Student: A tryptophan sits on a helix at the binding site of our target, a YtoQ family protein, just past a loop carrying a tyrosine and a lysine.

The target is: MELTVYLAGQIHDDWRNDVKAQAKEKKLPLQFVGPQENHERSDNIGESIMGEQPDNLYRDDAASSINNFRTQVLLHKSDAVIALFGESYKQWNTAMDASAAIQLRKPLILIRPKSLIHPLKELSNQADVTVETIDQALAVLSYIYE

The starting minibinder, 91 residues long, is: GLSPAGREARLAELREDLSDVQENSYNSAKAIRKLRHQGAEENRAQIPALEGFFQGTLDMIIDVKRKIREVSGSNDNNLDDVAAFIAIELS

Predicted structure:
């Protein structure tokens, strides 16, 4: 049984490659999807499709709309979601994706550092599982196959 | 007992933490406002979850500022940023 897992979280390092490598080592039959990781492509997608925008606010809004559309499609096709929250990176897109997963009733694993217990209290209450590490998140998924 | 250099390093760390959580508060406030103005029924579950995150980040701003006051000895307890973020969230 192959499962599709949406990986929500920041795109500034290789954590998704770490997830994929660990899942492969554990021989988990998982397929992973996630946001556009090319930061420039994501930021400029509105202008690429709809042409030049009047200012930076319009550019951000257009890009956000198209990226949100893409996220909705990918979340709908996913069997589960992992949302990774980091201590040093912007978290608002990750919180948006986690809240969307909750709305769609997708099984949701939060990876939450201890420093964020308080601000993620409500998301953690609504999520199905809260863990602290990638290894723990994969252990939760691995248990499905036992 | 931090040394003067250790105290300045801790303050720099706390000020960076404050900047990060302020950005989280600002962006989540804008996201909640946008979802409310869209008025779509499918946004109903998203808004409560984001409001919980937003409130948590406001509490973190207050806590980080308290830590800065404790380390620095300052009496500065300015919360104009918290008030501004709430105003954005409610607009």
């Amino acid at each position: 049984m192959e499962l599709t897992v949406y990986l929500a979280g920041q795109i500034h390092d290789d954590w998704r490659n770490d997830v994929k490598a660990q899942a492969k080592e554990k021989k988990l039959p998982l397929q992973f999807v996630g946001p556009q990781e090319n930061h420039e492509r994501s930021d400029n997608i509105g202008e690429s499709i709809m042409g030049e925008q009047p200012d930076n606010l319009y550019r951000d809004d257009a890009a956000s709309s198209i990226n949100n559309f893409r996220t909705q499609v990918l979340l709908h096709k996913s069997d589960a979601v992992i949302a990774l929250f980091g201590e040093s990176y912007k978290q608002w897109n990750t919180a948006m994706d986690a809240s969307a997963a909750i709305q769609l009733r997708k099984p949701l694993i939060l990876i939450r550092p201890k420093s964020l217990i308080h601000p993620l209290k409500e998301l953690s209450n609504q999520a199905d599982v809260t863990v602290e590490t990638i290894d723990q998140a994969l252990a939760v998924l691995s248990y499905i196959y036992e | 007992g931090l040394s003067p250099a250790g105290r300045e390093a801790r303050l720099a760390e706390l000020r960076e933490d404050l900047s990060d959580v302020q950005e989280n508060s600002y962006n989540s406030a804008k996201a909640i406002r946008k979802l409310r103005h869209q008025g779509a029924e499918e946004n109903r579950a998203q808004i409560p979850a984001l409001e919980g995150f937003f409130q948590g980040t406001l509490d973190m701003i207050i806590d980080v500022k308290r830590k800065i006051r404790e380390v620095s000895g300052s009496n500065d307890n300015n919360l104009d940023d918290v008030a501004a973020f709430i105003a954005i969230e409610l607009s």

How do they meet?

Tutor: Every structure and binding effect here is computed, a judgement of a predicted interface rather than a measurement. Binder helix 1 meets that tryptophan, W92, and its loop. Helix 2 runs across target A95, M96, S99 and Q103 and the stretch from H118 to L123. Each variant is built on, and compared with, the best design so far, called the template.

Student: Is E42D+Q46E+F53H bad news for binding?

Tutor: Yes, predicted binding suffers. On helix 2, E42 makes a backbone hydrogen bond with target Q103, Q46 rests on target S99, A100 and Q103, and F53 covers target Q91, A95, L120 and L123. The variant cannot be placed reliably. Polar histidine may suit that greasy patch poorly, but no single edit can be blamed.

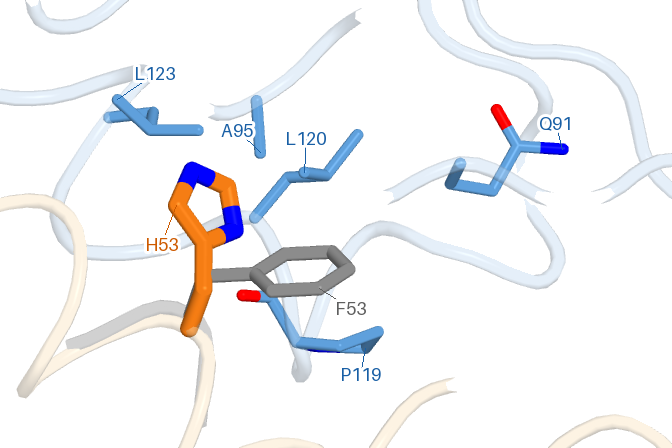
F53H, with the variant laid onto the template's pose near target Q91, A95, L120 and L123, shows the old side chain in gray, the new in orange and target residues in blue. The close-ups each come from a single predicted structure, whose polar contacts are dashed; the text follows the consensus of the predictions, so the two can differ.

Student: What does N24L do to affinity?

Tutor: It reduces predicted affinity. N24, on helix 1, hydrogen-bonds to the backbone of target Q91. Leucine's side chain cannot do that, which may be why no dependable pose emerges.

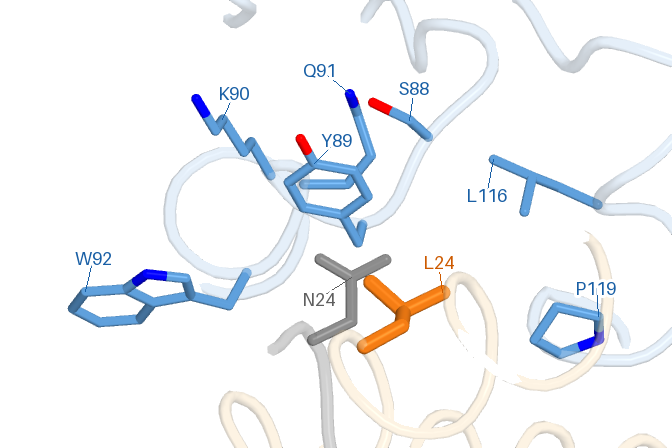
N24L is shown beside target Y89, K90, Q91 and W92.

Student: Does G52D bind more tightly or more loosely than the template?

Tutor: More loosely, by prediction. G52, on helix 2, only grazes target P119 and E122. The variant's placement is uncertain, but aspartate plausibly puts negative charge too near E122.

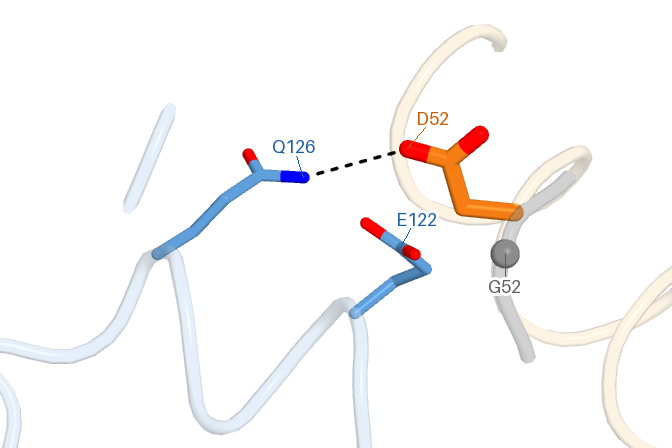
G52D is shown with target E122 and Q126.

Student: True or false: G52E makes a weaker binder.

Tutor: True, it is modelled as weaker, again without a trustworthy pose. Both acids fare badly in this spot by target P119 and E122, which fits either charge repulsion or a lack of room.

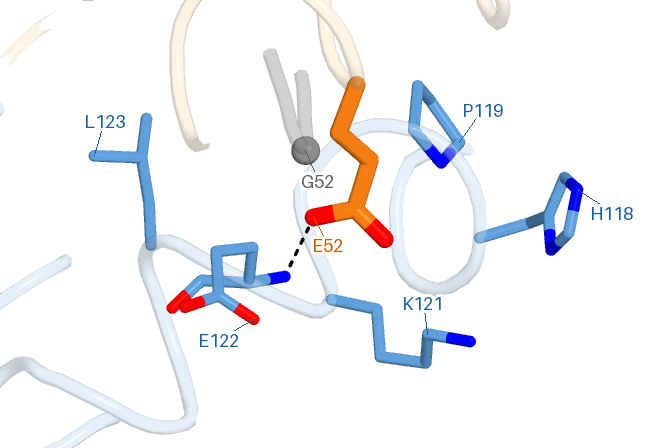
G52E is shown with target P119, K121 and E122.

Student: Does N24D+R44Y+M60Q bind less well than the template?

Tutor: No, it is predicted to bind far better and becomes the template. Where binder N24 bonded only to Q91, D24 hydrogen-bonds to the backbone of target K90, Q91 and W92. Binder R44 had no steady contact, while Y44 lies against target Q103 and makes a backbone hydrogen bond with it. Binder Q60 keeps methionine's contact with target P119 and adds Y89, though binder A31 leaves target M96. The edits come together, so credit cannot be divided.

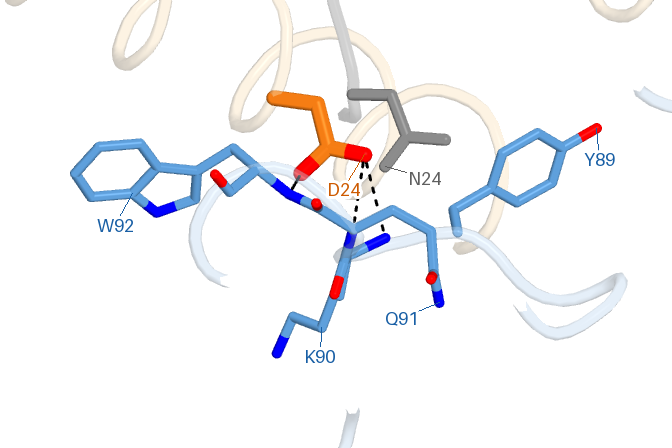
N24D is shown against target Y89, K90, Q91 and W92.

Student: Is Q46A bad news?

Tutor: Yes, computed binding suffers greatly. In this template, Q46 hydrogen-bonds to target S99 and has a backbone bond with Q103. Alanine touches both but bonds to neither, and binder E42, Y44 and A45 also lose their backbone bonds with Q103. Binder A31 regains target M96, yet the glutamine seems needed to hold this end of helix 2.

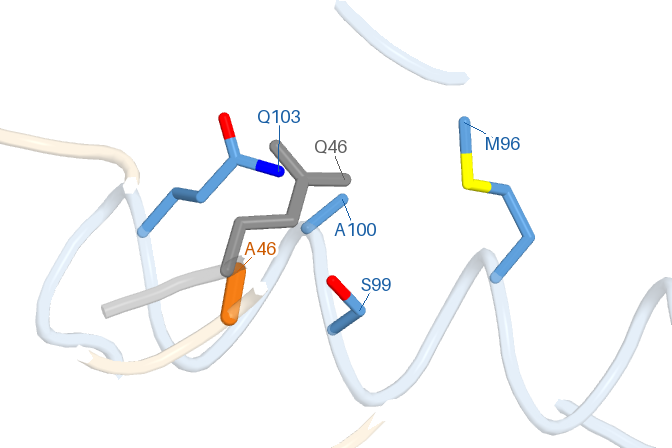
Q46A is shown with target M96, S99, A100 and Q103.

Student: What does D17L+F53A+D59N do to affinity?

Tutor: It sharply reduces predicted affinity. Binder D17 touches target Y89, D59 hydrogen-bonds to target H118, and F53 fills its patch, which now includes target W92. No reliable pose remains. Losing the ring is a likely cause, but it is not isolated here.

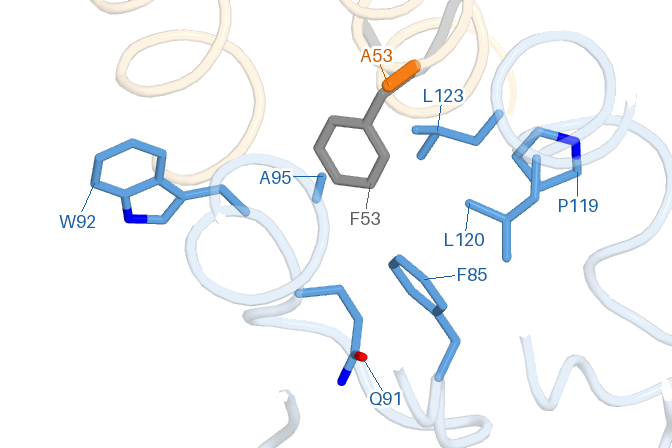
F53A is laid onto the template's pose among target W92, A95, L120 and L123.

Student: Is binding tighter or looser with Q46K?

Tutor: Far looser in the prediction, with no settled placement. Lysine is long and polar, but its charged tip probably cannot reproduce the glutamine's bonding around target S99 and Q103.

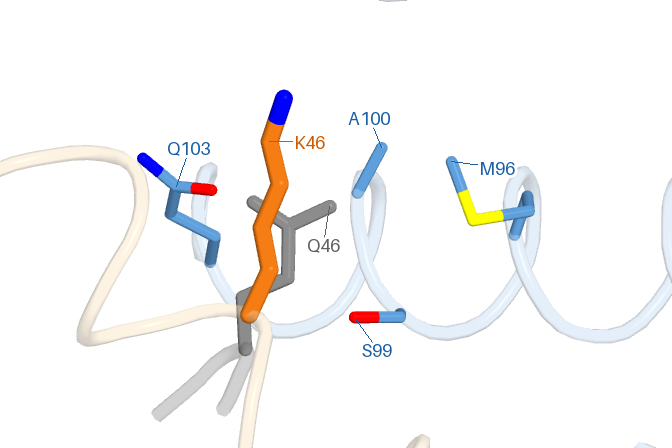
Q46K is shown with target M96, S99, A100 and Q103.

Student: True or false: P48R weakens binding.

Tutor: False, it is predicted to strengthen it, and this becomes the template. Binder P48 only brushes target E122 and Q126, whereas arginine lies against E122 and forms a salt bridge. Binder Y44 loses its backbone bond with target Q103. The charge pairing probably outweighs that, and removing proline may also steady helix 2.

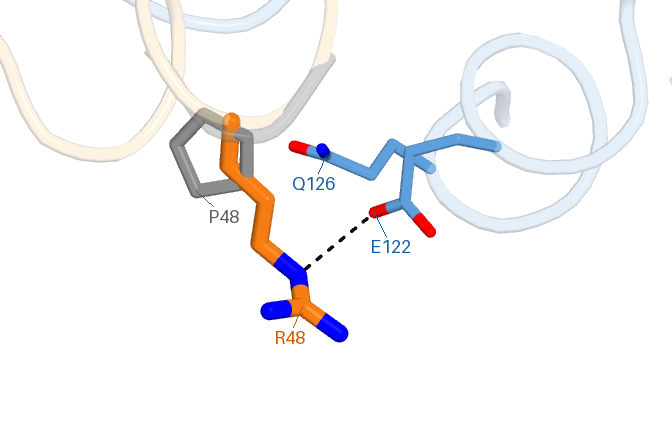
P48R is shown with target E122 and Q126.

Student: Does A49F bind less well?

Tutor: No, it is expected to bind about as well, so the template keeps alanine. Binder A49 touches target S99 and L123. Phenylalanine adds target A98, I102, L108 and Q126, but packing is lost elsewhere, including binder D24 against target W92 and binder R48 against target E122. The gains and losses may cancel.

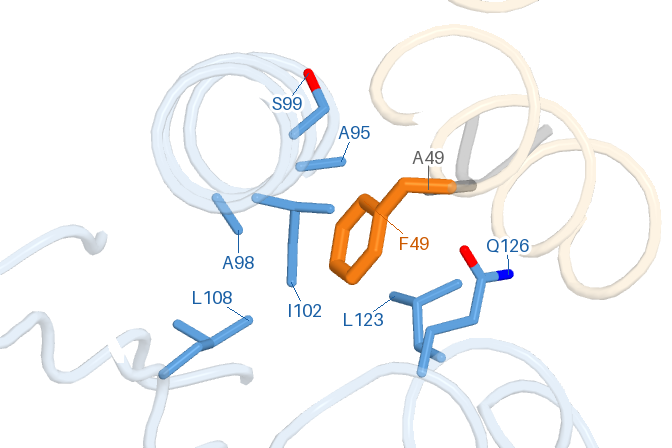
A49F is shown among target S99, I102, L108, L123 and Q126.

Student: Does L50G spell trouble for binding?

Tutor: Yes, modelled binding suffers badly, and the pose is unresolved. L50, on helix 2, sits against target A95, M96 and S99. Glycine removes that hydrophobic cover and may loosen the helix too.

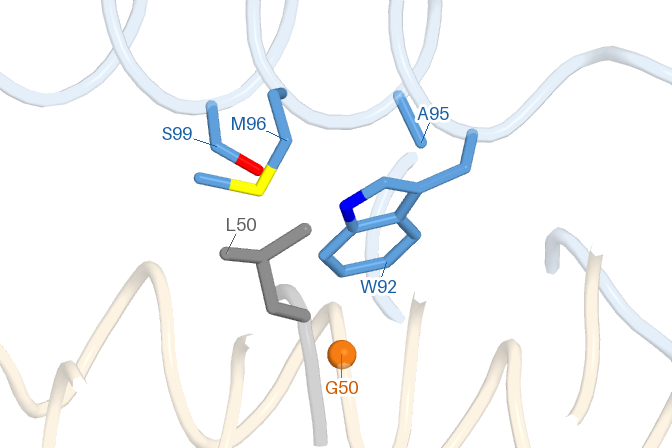
L50G is shown with target W92, A95, M96 and S99.

Student: What happens to affinity with S28I?

Tutor: Predicted affinity falls steeply. S28, on helix 1, has no steady target contact and the variant has no reliable pose, so contacts do not explain it. A branched side chain might crowd nearby target W92.

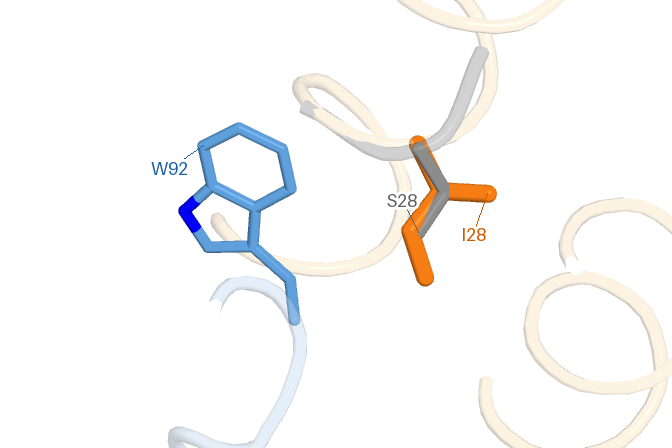
S28I is laid onto the template's pose beside target W92.

Student: Does G56W hold the target more tightly or more loosely?

Tutor: More loosely, as modelled. G56, on helix 2, scarcely meets target P119, while tryptophan reaches Y89, L116 and P119. New hydrogen bonds appear elsewhere, but binder F53 loses target L120 and L123. The bulk may lever that ring off its patch.

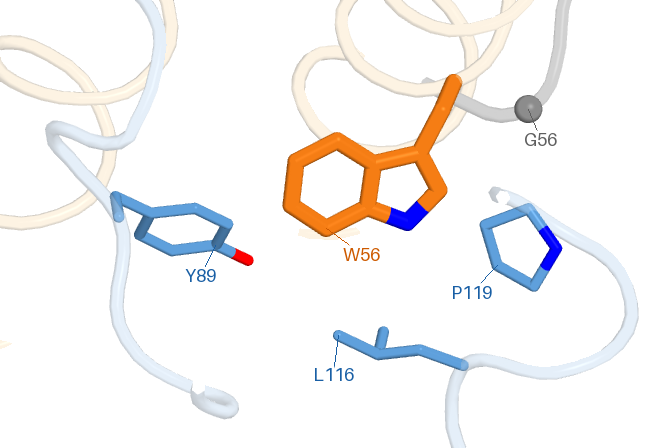
G56W is shown with target Y89, L116 and P119.

Student: True or false: D24Q+N27S+Q46V gives a weaker binder.

Tutor: True, it is predicted to be much weaker. Binder Q24 touches target K90 but loses the backbone bonds, and S27 still meets target W92. Binder V46 touches target A95 and S99 without glutamine's hydrogen bonds. The pose shifts, and helix 1 loses contacts with target Y89 and K90. The missing bonds may matter most, though the edits are not separated.

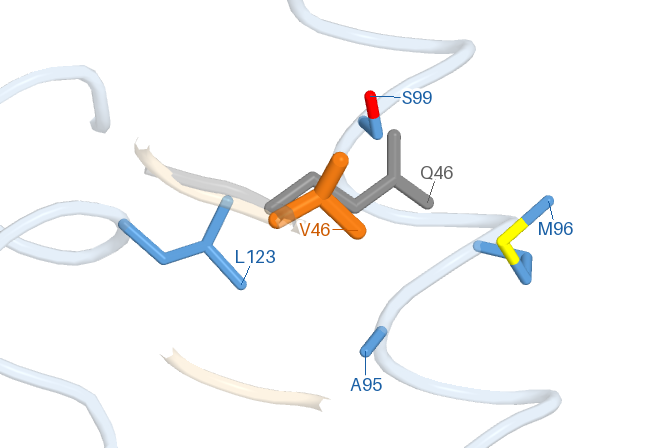
Q46V is shown with the old binder laid onto the new pose, near target A95, M96, S99 and L123.

Student: Does E42D+Y44W+G56S bind less well than the template?

Tutor: Yes, less well by prediction. Binder D42 keeps the backbone bond with target Q103, which W44, like the tyrosine, hardly touches. Binder S56 settles against target P119, while F53 loses target L120 and D59 loses its bond to target H118. That echoes G56W and hints at crowding, without singling out the serine.

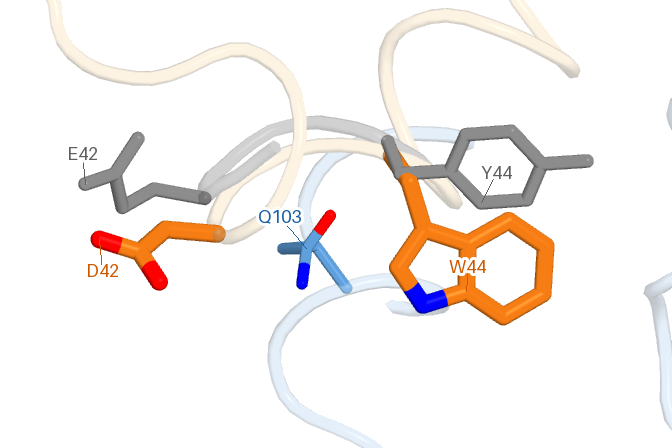
E42D and Y44W are shown with target Q103.

Student: Is F53N bad news for binding?

Tutor: Yes, predicted binding suffers severely, leaving no credible pose. Binder F53 spans target Q91, W92, A95, L120 and L123. This edit stands alone, and it suggests that a small polar amide cannot replace the ring on that mostly hydrophobic surface.

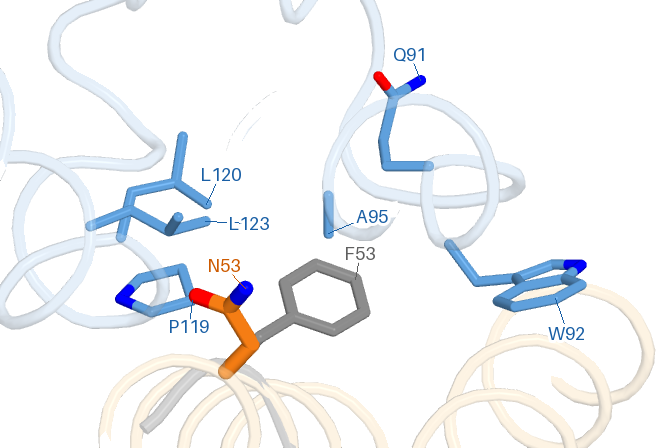
F53N is laid onto the template's pose among target Q91, W92, A95, L120 and L123.

Student: What does D24N do to affinity?

Tutor: It raises predicted affinity, and this becomes the template. Binder D24 bonds to the backbone of target K90, Q91 and W92, while asparagine bonds to that of Y89 instead. Binder E16 gains a salt bridge with target K90, D20 meets target Y89 and S28 meets target W92, although some packing goes, such as binder L50 against target A95. The neutral amide may let helix 1 sit better. It also restores the starting residue, so N24D may not have driven the earlier gain.

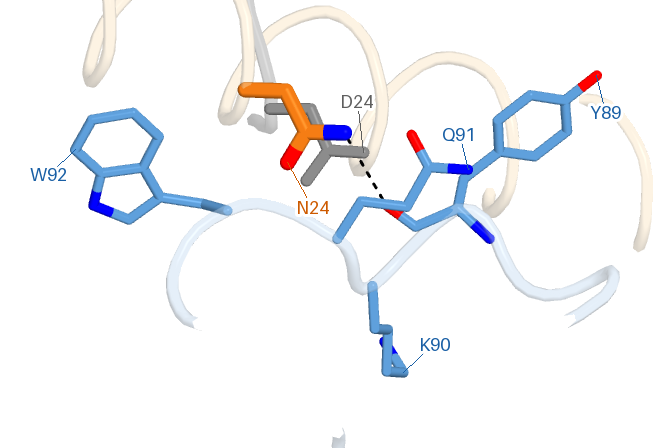
D24N is shown against target Y89, K90, Q91 and W92.

Student: Which design comes out best overall?

Tutor: The one carrying R44Y+P48R+M60Q. It is predicted to bind far better than the start, with a confidently modelled interface.

Its sequence is: GLSPAGREARLAELREDLSDVQENSYNSAKAIRKLRHQGAEENYAQIRALEGFFQGTLDQIIDVKRKIREVSGSNDNNLDDVAAFIAIELS

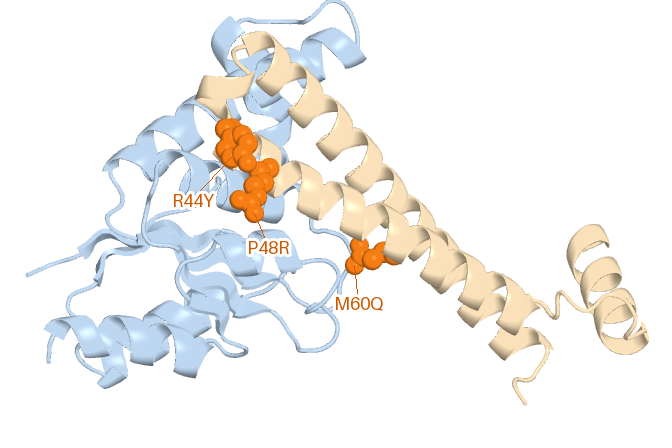
The whole final complex has the target in pale blue and the binder in pale orange, with side chains that differ from the start as orange spheres.

Student: So what does this target want from a binder?

Tutor: The predictions favor a hydrophobic centre on helix 2, with aromatic F53 against target W92, A95, L120 and L123, and L50 against target M96. Around it they favor binder Q46 bonding with target S99 and Q103, and positive R48 facing target E122. On helix 1, they prefer a small neutral amide at 24 for the target's loop backbone, with acidic E16 and D20 pairing with target K90. Binder Y44 and Q60 stay, though neither is tested alone.

They disfavor shrinking binder positions 50 or 53, replacing Q46, putting acids at 52, and adding bulk at 28 or 56. Position 49 accepts a ring without predicted benefit, so extra contact alone is not enough.